User: Which surface of the Flp pilus assembly protein TadG, from the Terrabacteria group, does this nanobody cover?

Target sequence: MATFIVSSDSFSGHVFASQVGVKAEDLRARTDGDGANKLTDGKAQWRTGLSGLILDEQGNVIREDQGITVAILSKVDILRNVDYKLVGTIRVTPYVTNNNRQGLSIIADSVVPVKGNEQK

Starting nanobody: QVQLVESGGGLVQAGGSLRLSCAASGSSSPMAAMGWYRQAPGKQRDFLAVIFLNGFILYADSVKGRFTISRDNAKNTAYLQMNSLKVEDTAVYYCAAIDLANLDEAYWGQGTQVTVSS

In silico complex, binder last:
């Protein structure tokens, strides 16, 4: 699958969060149709379950990007309801769902938590 | 076998505008994604913008607000409108695309020179 390498600041207007969370040890790798692990630079692509959230100037969530999935090359704990930023080289791959909608598969080196608290 | 041809480059004064075009040919399918990069002498190739077939758009922060990417799916063509140009925007601008018919390959144009004079 061909990918676009984009600048990490392309997502400066986003945070990424999960309502469920997942421990690093429980992360599951992305696989091909045959069940083999998909690799980036020889590393597995660990599913995070993070959703992309778009922020206003005050830091409030104004919408969720439904077509974005995020994986990481280095495992970390994904804490429930904590906001994350993407770190490292950002690879974006277009894909098409069965409903003929286009989604974006994002692969980052990792994610780091940010303060998820809204500003007063 | 997709071919990308960039056009619209040239010499422009700082503060001016240019519009780049990238026409994709050699496929009956639309491009799943079309994007722009640039490379100045002695520097790495920098991401600028990408537009996806579903209308999703990403910009590098360095050009956000000054550059606008768009596409015409009927012509399989992407555009980069560049406003408020600065001397540091001087570079070779490259188009890149992924064909919806073959998501395993990315294609690149040969580049078009943009020179911004003070």
């Amino acid at each position: 699958m061909a990918t676009f390498i984009v600048s990490s600041d392309s997502f400066s207007g986003h945070v990424f969060a999960s309502q469920v969370g997942v421990k690093a040890e429980d992360l599951r790798a992305r696989t091909d149709g045959d069940g083999a692990n998909k690799l980036t630079d020889g590393k597995a692509q660990w599913r995070t379950g993070l959703s992309g959230l778009i922020l206003d100037e005050q830091g409030n969530v104004i919408r969720e990007d439904q077509g974005i999935t995020v994986a990481i090359l280095s495992k970390v704990d994904i804490l429930r309801n904590v906001d994350y930023k993407l770190v490292g080289t950002i690879r974006v791959t277009p894909y098409v769902t069965n409903n003929n909608r286009q989604g974006l598969s994002i692969i980052a080196d990792s994610v780091v938590p940010v303060k998820g608290n809204e500003q007063k | 076998q997709v071919q990308l041809v960039e056009s619209g480059g040239g010499l422009v004064q700082a503060g001016g505008s240019l519009r780049l075009s990238c026409a994709a040919s050699g496929s009956s399918s639309p491009m799943a994604a079309m994007g722009w990069y640039r490379q100045a002498p002695g520097k790495q190739r920098d991401f600028l913008a990408v537009i996806f077939l579903n209308g999703f758009i990403l910009y590098a922060d360095s050009v956000k607000g000054r550059f606008t990417i768009s596409r015409d799916n009927a012509k399989n063509t992407a555009y980069l409108q560049m406003n408020s140009l600065k001397v540091e925007d001087t570079a070779v601008y490259y188009c890149a695309a992924i064909d919806l018919a073959n998501l395993d390959e990315a294609y690149w144009g040969q580049g078009t020179q943009v020179t911004v004079s003070s």

Expert: It covers the target's N-terminal stretch, from Met1 through Phe4 to Ser12, and a neighboring strand surface bearing Val92, Pro94, Gln102 and Leu104. All structures and outcomes here are computed predictions, untested in the laboratory. Numbering is sequential along each chain, not an antibody scheme.

User: The first step is A97P, in CDR3, where alanine only grazes the target's Phe4. What happens?

Expert: The variant scores far below the starting design and has no reliable pose. Proline restricts the backbone and lacks an amide hydrogen, so it may distort the base of CDR3. Ala97 stays.

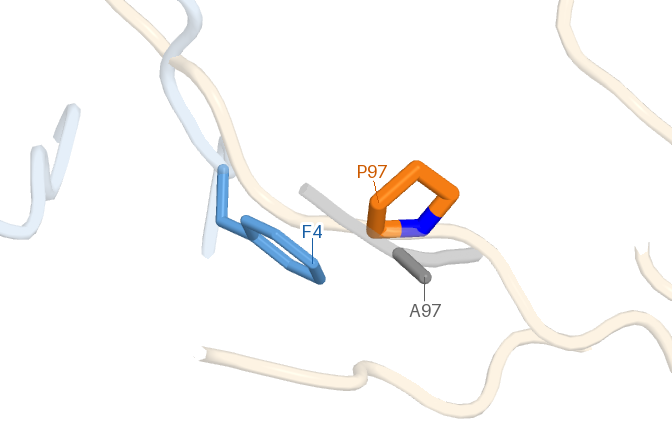
A97P is overlaid on the earlier pose near Phe4, with the old side chain gray, the new one orange and target residues blue. Only one of the repeated predictions is pictured each time, with dashes for its possible hydrogen bonds; the text counts only contacts that most of the models share.

User: What about I98E with L103I? In CDR3, Ile98 rests against the target's Ala2, Thr3, Phe4 and Pro94, while Leu103 touches Met1 and hydrogen-bonds to Ala2, backbone to backbone.

Expert: Together they are predicted to destabilize the complex severely, and both are dropped. The pose is uncertain. Burying a charge on this greasy patch could be costly, though either change may be responsible.

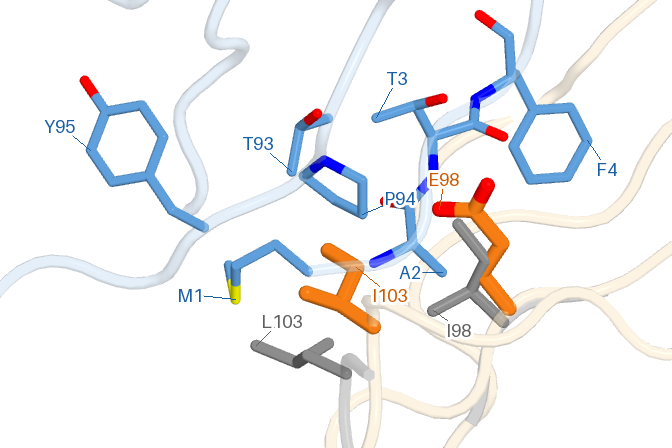
I98E and L103I are overlaid on the earlier pose near the target's Met1, Ala2, Phe4 and Pro94.

User: In CDR2, Phe52 lies against the target's Val92, Pro94 and Leu104. How does F52Y fare?

Expert: It is predicted to boost binding and becomes the best design so far. Tyrosine keeps the same partners, while the binder's Tyr37 loses its packing on Phe4. The ring presumably preserves the nonpolar fit, but no new contact explains the gain.

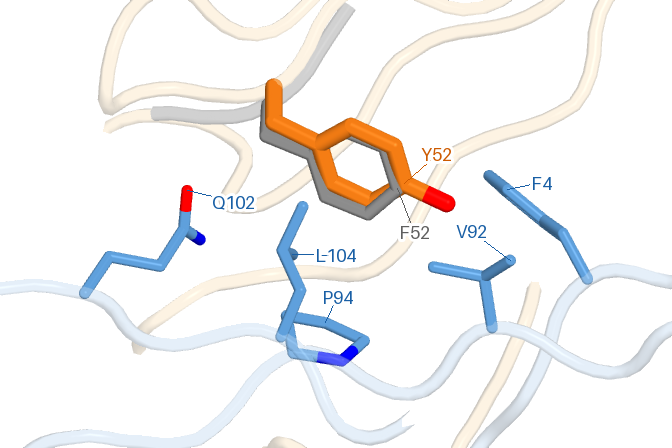
F52Y is shown with the target's Val92, Pro94 and Leu104.

User: Next come A32N and N54I. Ala32, in CDR1, touches the target's Pro94 and bonds to Gln102 through its backbone. Asn54, in CDR2, both touches and hydrogen-bonds to Gln102.

Expert: This pair scores below the best design so far and is set aside. Asn32 still touches Pro94 and bonds to Gln102, but Ile54 merely leans on Gln102, and the binder's Leu53 loses its bond there. Poorer hydrogen bonding may be the cost, though the changes are not separated.

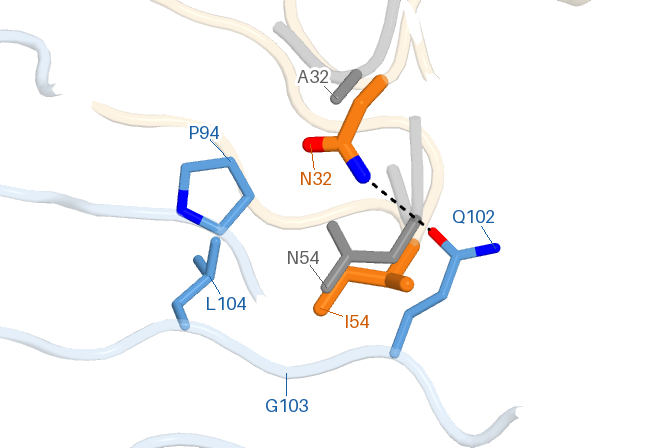
A32N and N54I are shown with the target's Pro94 and Gln102.

User: And Y59H? This CDR2 tyrosine just brushes the target's Asp9 and Ser10.

Expert: Histidine is predicted to stabilize the complex, so it joins Tyr52 in the best design so far. It makes only glancing contact with Ser10, which leaves the benefit unexplained.

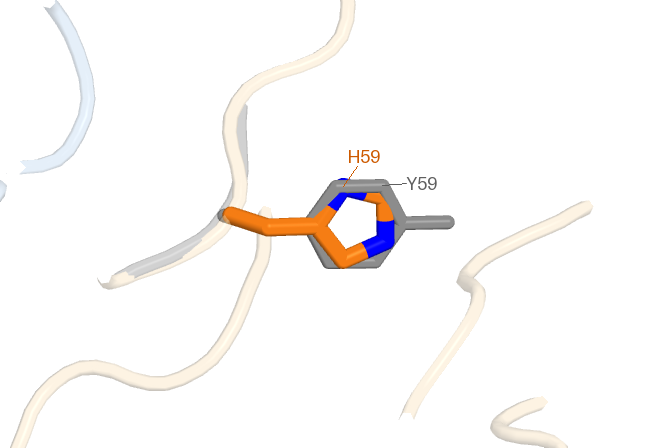
Y59H is shown, with no target residue near enough to draw.

User: Leu53, in CDR2, hydrogen-bonds to the target's Gln102 through its backbone. What does L53S do?

Expert: It is predicted to diminish binding sharply, so leucine remains. Ser53 still bonds to Gln102 and the binder's Tyr52 gains a bond to Val92's backbone, but Asn54 loses its backbone bond to Gln102. Leucine may help hold this loop in shape.

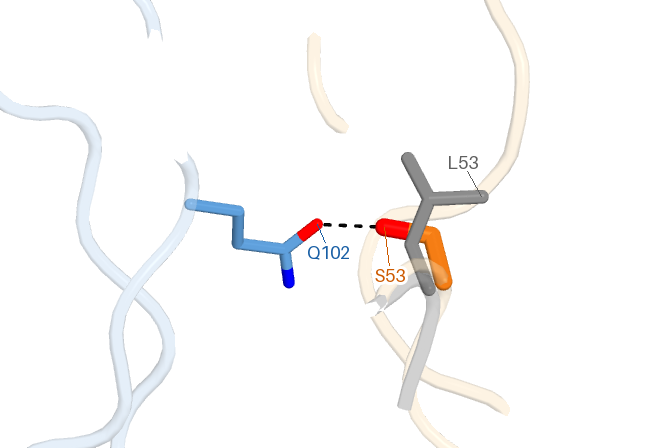
L53S is shown with the target's Gln102.

User: How about L58V, where the CDR2 leucine sits against the target's Val6, Ser10 and Phe11?

Expert: Valine scores far below leucine and is not kept. No dependable pose emerges, but a shorter side chain probably cannot span this mostly nonpolar patch.

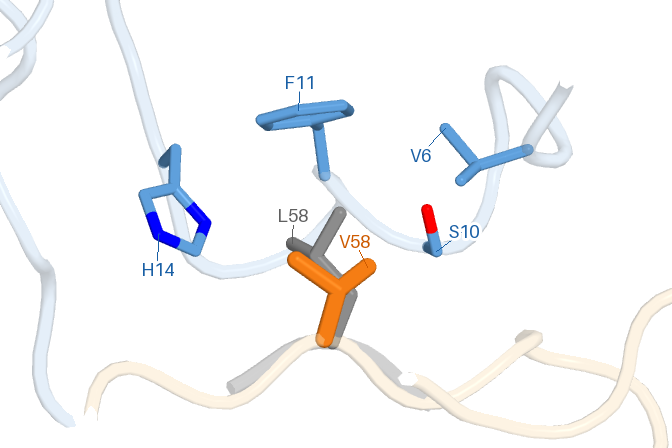
L58V is overlaid on the earlier pose near the target's Val6, Ser10 and Phe11.

User: The next step pairs F56L with D104F. Phe56, in CDR2, contacts the target's Phe11, Asp65 and Leu104. The binder's Asp104, in CDR3, hydrogen-bonds to the backbone of the target's Met1.

Expert: The combination is predicted to boost binding, and both changes enter the best design so far. Leu56 retains only the target's Leu104. The binder's Phe104 now lies against Met1, and its Leu103 reaches Pro94, although Tyr52 leaves Pro94 and Asn54 and Asp61 give up some hydrogen bonding. Added nonpolar packing may outweigh those losses, but neither change can claim the credit alone.

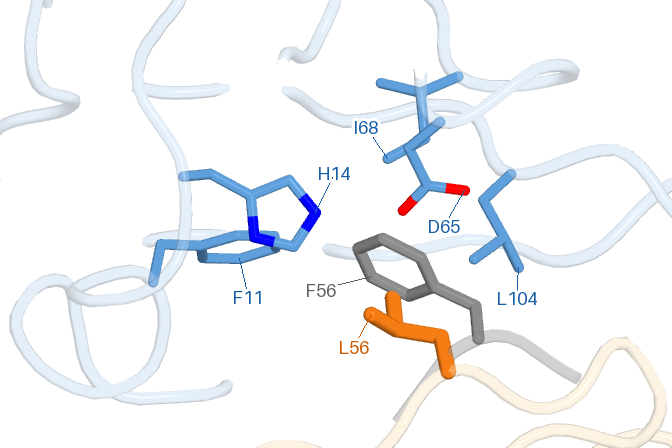
F56L is shown with the target's Phe11, Asp65 and Leu104.

User: What of A33V with H59Y? Ala33, in CDR1, touches the target's Phe4, and His59 skims Asp9 and Ser10.

Expert: A large destabilization of the complex is predicted, and neither is adopted. The binder cannot be placed reliably. Valine may crowd Phe4, but the step also undoes the favorable histidine change.

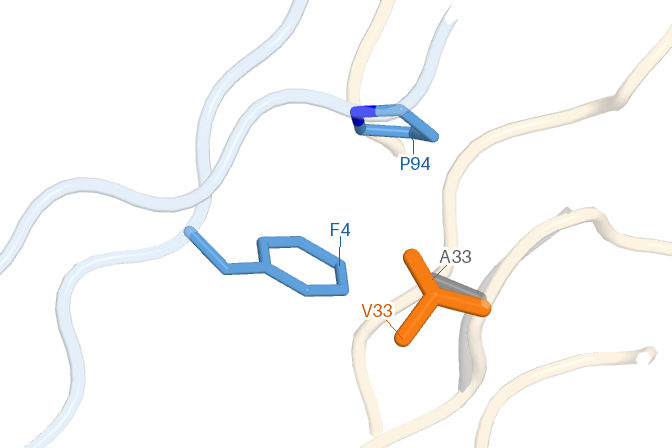
A33V is overlaid on the earlier pose near the target's Phe4 and Pro94.

User: And A33G with L58G? Ala33 meets the target's Phe4, and Leu58 covers Val6, Ser10 and Phe11.

Expert: This variant scores far below the best design so far and is discarded. Its pose is unresolved. Glycines probably remove packing and loosen the backbone, in line with the valine result at position 58, though each one's share is unknown.

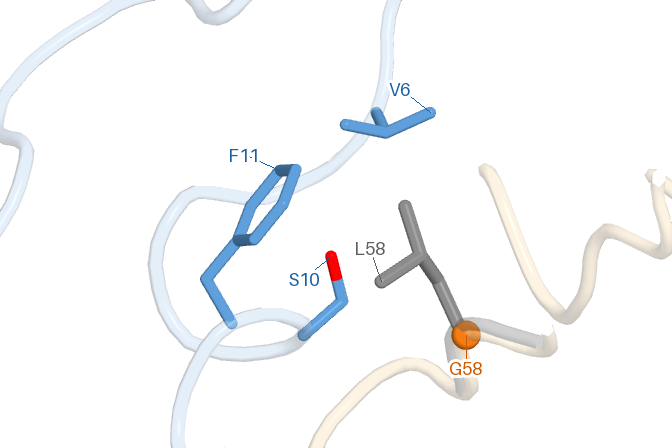
L58G is overlaid on the earlier pose near the target's Val6, Ser10 and Phe11.

User: Suppose A33V comes with F104D. Ala33 touches the target's Phe4, and the binder's Phe104 touches Met1.

Expert: Predicted binding is greatly diminished, so both are left out. Val33 reaches Pro94 as well as Phe4, and Asp104 bonds to Met1's backbone. Meanwhile the binder's Leu58 loses Val6, and Asn54 loses its backbone bond to Gln102. Valine might nudge the binder out of position, but the missing ring could also matter.

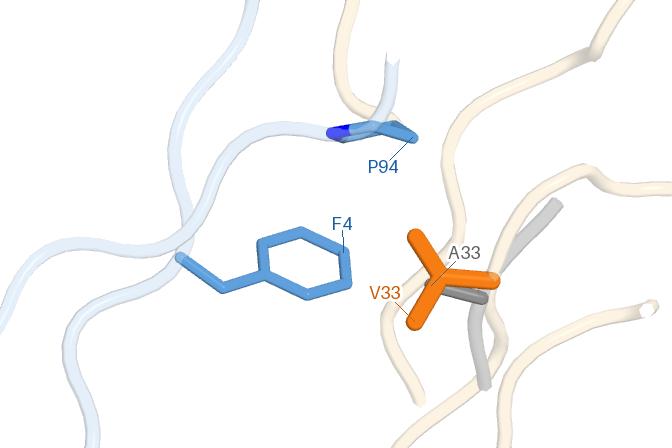
A33V is shown with the target's Phe4 and Pro94.

User: What does L53R do to the leucine whose backbone bonds to the target's Gln102?

Expert: Arginine scores far below leucine, gives no trustworthy pose and is rejected. Since serine also fares poorly, nonpolar bulk may support the loop here, something the backbone contact alone does not reveal.

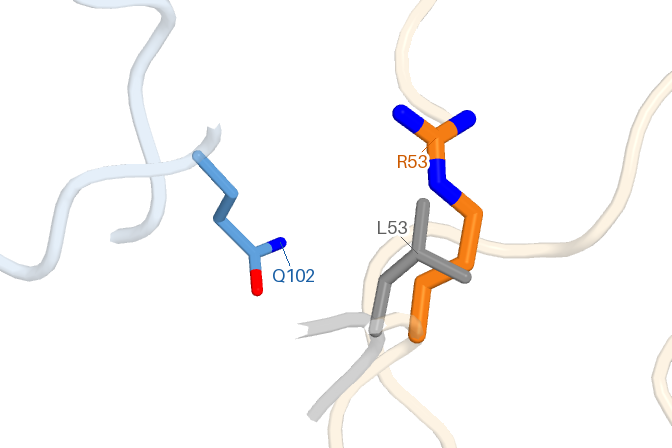
L53R is overlaid on the earlier pose near the target's Gln102.

User: Now take A32S and Y52V. Ala32 touches the target's Pro94 and bonds to Gln102, while Tyr52 covers the target's Val92 and Leu104.

Expert: They are predicted to destabilize the complex strongly and are not carried forward. No clear pose is found. Losing the ring could leave a gap over the nonpolar strands, although serine may contribute too.

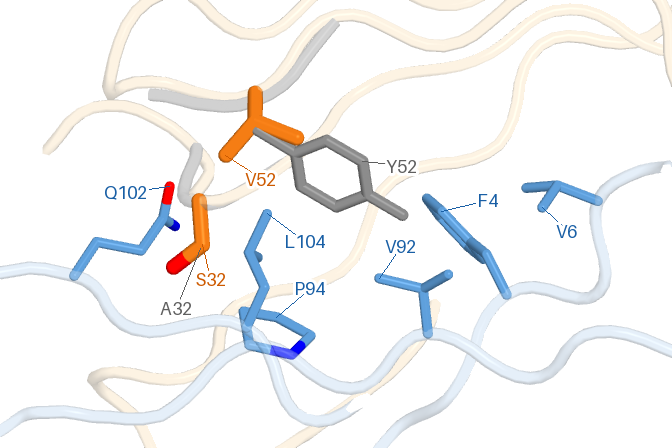
A32S and Y52V are overlaid on the earlier pose near the target's Val92, Pro94, Gln102 and Leu104.

User: How does F104Y go, with the binder's phenylalanine resting on the target's Met1?

Expert: It scores about level with the best design so far, which keeps Phe104. Tyrosine also rests on Met1, and the binder's Phe47 picks up Ser10. The ring seems to do the same job with or without a hydroxyl.

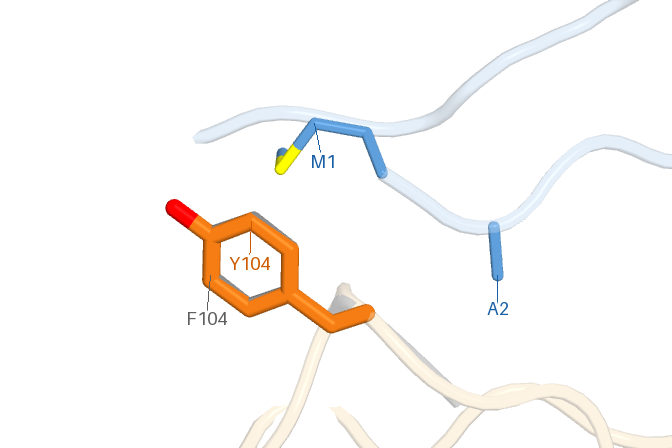
F104Y is shown with the target's Met1 and Ala2.

User: And Y52F with F104D? Tyr52 contacts the target's Val92 and Leu104, and the binder's Phe104 contacts Met1.

Expert: Restoring both original residues is predicted to diminish binding, so the best design so far stands. Phe52 adds Phe4 and Pro94 to its partners, but Asp104 hardly reaches Met1, and the binder's Tyr37 loses its bond to Ile5's backbone. The result fits the earlier preference for Tyr52, without isolating position 104.

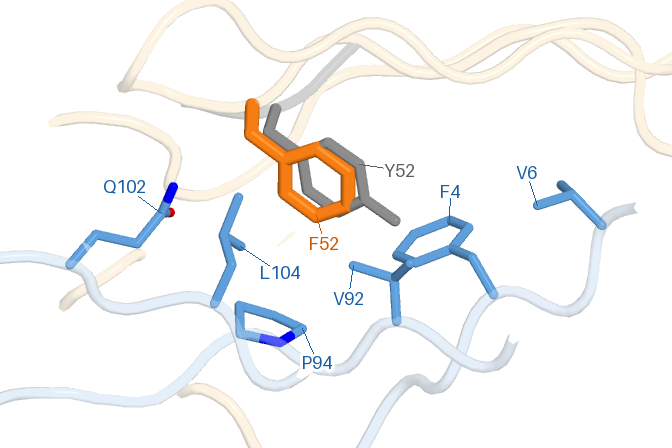
Y52F is shown with the target's Phe4, Val92, Pro94 and Leu104.

User: In CDR3, what about I98V with A106F? Ile98 touches the target's Ala2, Phe4 and Pro94, whereas Ala106 only grazes Ala2 and Phe4.

Expert: The pair scores far below the best design so far and is dropped. Val98 no longer reaches Pro94. Phe106 presses on Ala2, Thr3 and Phe4, yet the binder's Ala96 loses Phe4, Phe47 loses Ser7 and Leu58 loses Val6. The ring may displace the target's N-terminal stretch, or the shorter valine may leave a hollow.

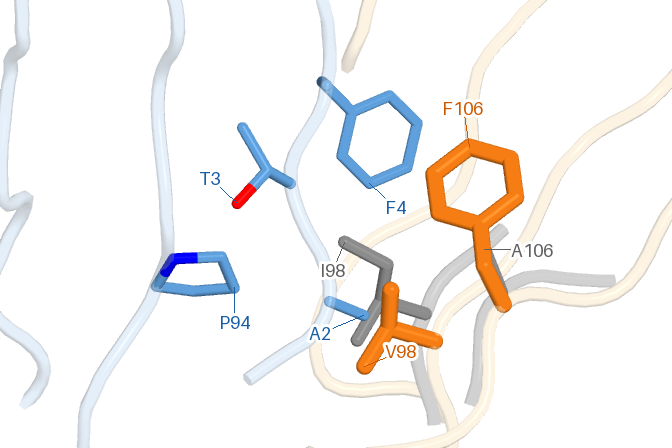
I98V and A106F are shown with the target's Ala2, Thr3, Phe4 and Pro94.

User: Glu105, in CDR3, makes slight contact with the target's Ala2. What comes of E105I?

Expert: Isoleucine is predicted to destabilize the complex markedly, so glutamate stays. The pose is unreliable, and so light a contact cannot explain the loss. An effect on loop shape is possible.

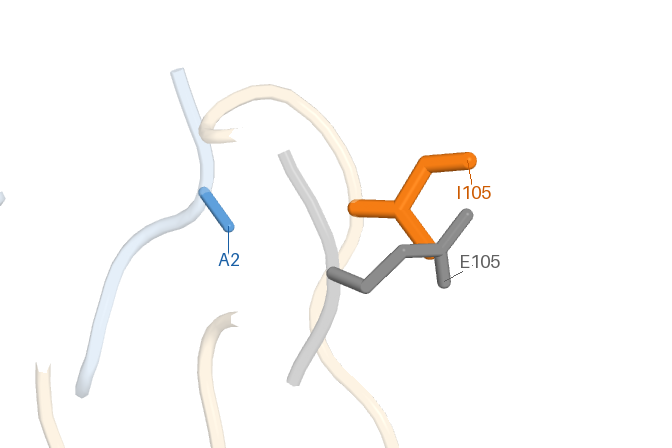
E105I is shown with the target's Ala2.

User: How do L103N and A106G fare? Leu103 lies against the target's Met1, Pro94 and Tyr95 and pairs with Ala2's backbone, while Ala106 brushes Ala2 and Phe4.

Expert: They are predicted to diminish binding steeply, and neither is retained. The binder's placement is uncertain. Asparagine probably suits this nonpolar cluster poorly, and glycine may also slacken CDR3.

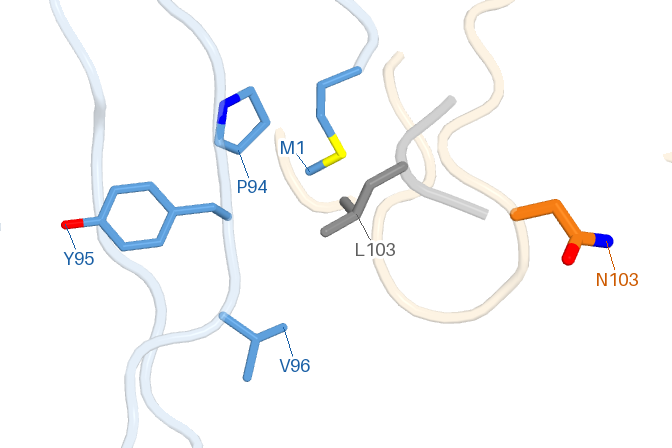
L103N is overlaid on the earlier pose near the target's Met1, Pro94 and Tyr95.

User: What about F104L, replacing the binder's ring against the target's Met1?

Expert: Leucine scores far below phenylalanine and is not adopted. It only skims Met1 and Ala2, while the binder's Phe47 loses Ser7 and Asp61 loses its backbone bond to Asp9. A flat ring may cover methionine better, though that does not explain so large a drop when earlier designs manage with aspartate.

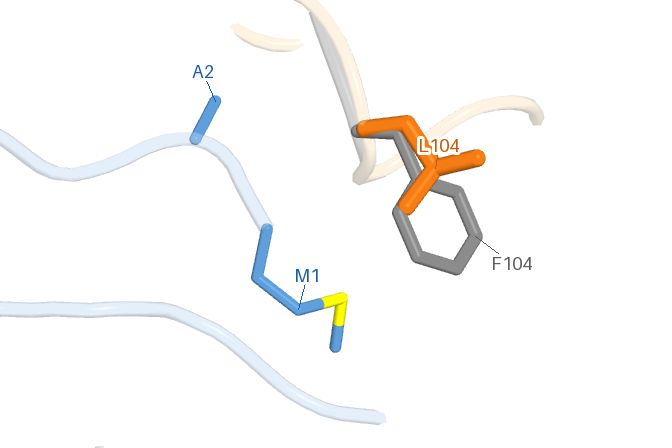
F104L is shown with the target's Met1 and Ala2.

User: Which design comes out best overall?

Expert: The one carrying F52Y, F56L, Y59H and D104F. It scores far above the starting design, and its interface is predicted with confidence.

Final nanobody: QVQLVESGGGLVQAGGSLRLSCAASGSSSPMAAMGWYRQAPGKQRDFLAVIYLNGLILHADSVKGRFTISRDNAKNTAYLQMNSLKVEDTAVYYCAAIDLANLFEAYWGQGTQVTVSS

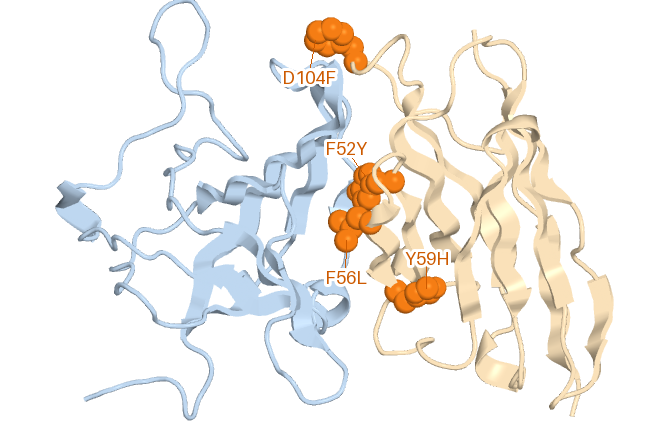
The final complex shows the target in pale blue, the binder in pale orange and the changed side chains as orange spheres.

User: So what does this target want from a binder?

Expert: The predictions favor close nonpolar packing, edged with hydrogen bonds. The binder's Ala33, Val50, Ala96 and Ile98 surround the target's Phe4. Leu58 needs its length to cover Val6 and Phe11, and Leu103 links Met1 with Pro94 and Tyr95. Tyrosine at binder position 52 suits the target's Val92 and Leu104, and phenylalanine or tyrosine at binder position 104 suits Met1.

The binder's Ala32, Leu53 and Asn54 hydrogen-bond to the target's Gln102, while Tyr37 and Leu103 bond to the target's N-terminal backbone. Histidine is favored at binder position 59 despite little contact.

The predictions argue against proline at binder position 97, shortening Leu58, serine or arginine at 53, leucine at 104 and isoleucine at 105. From paired changes only, they also caution against adding charge or bulk around the target's Phe4.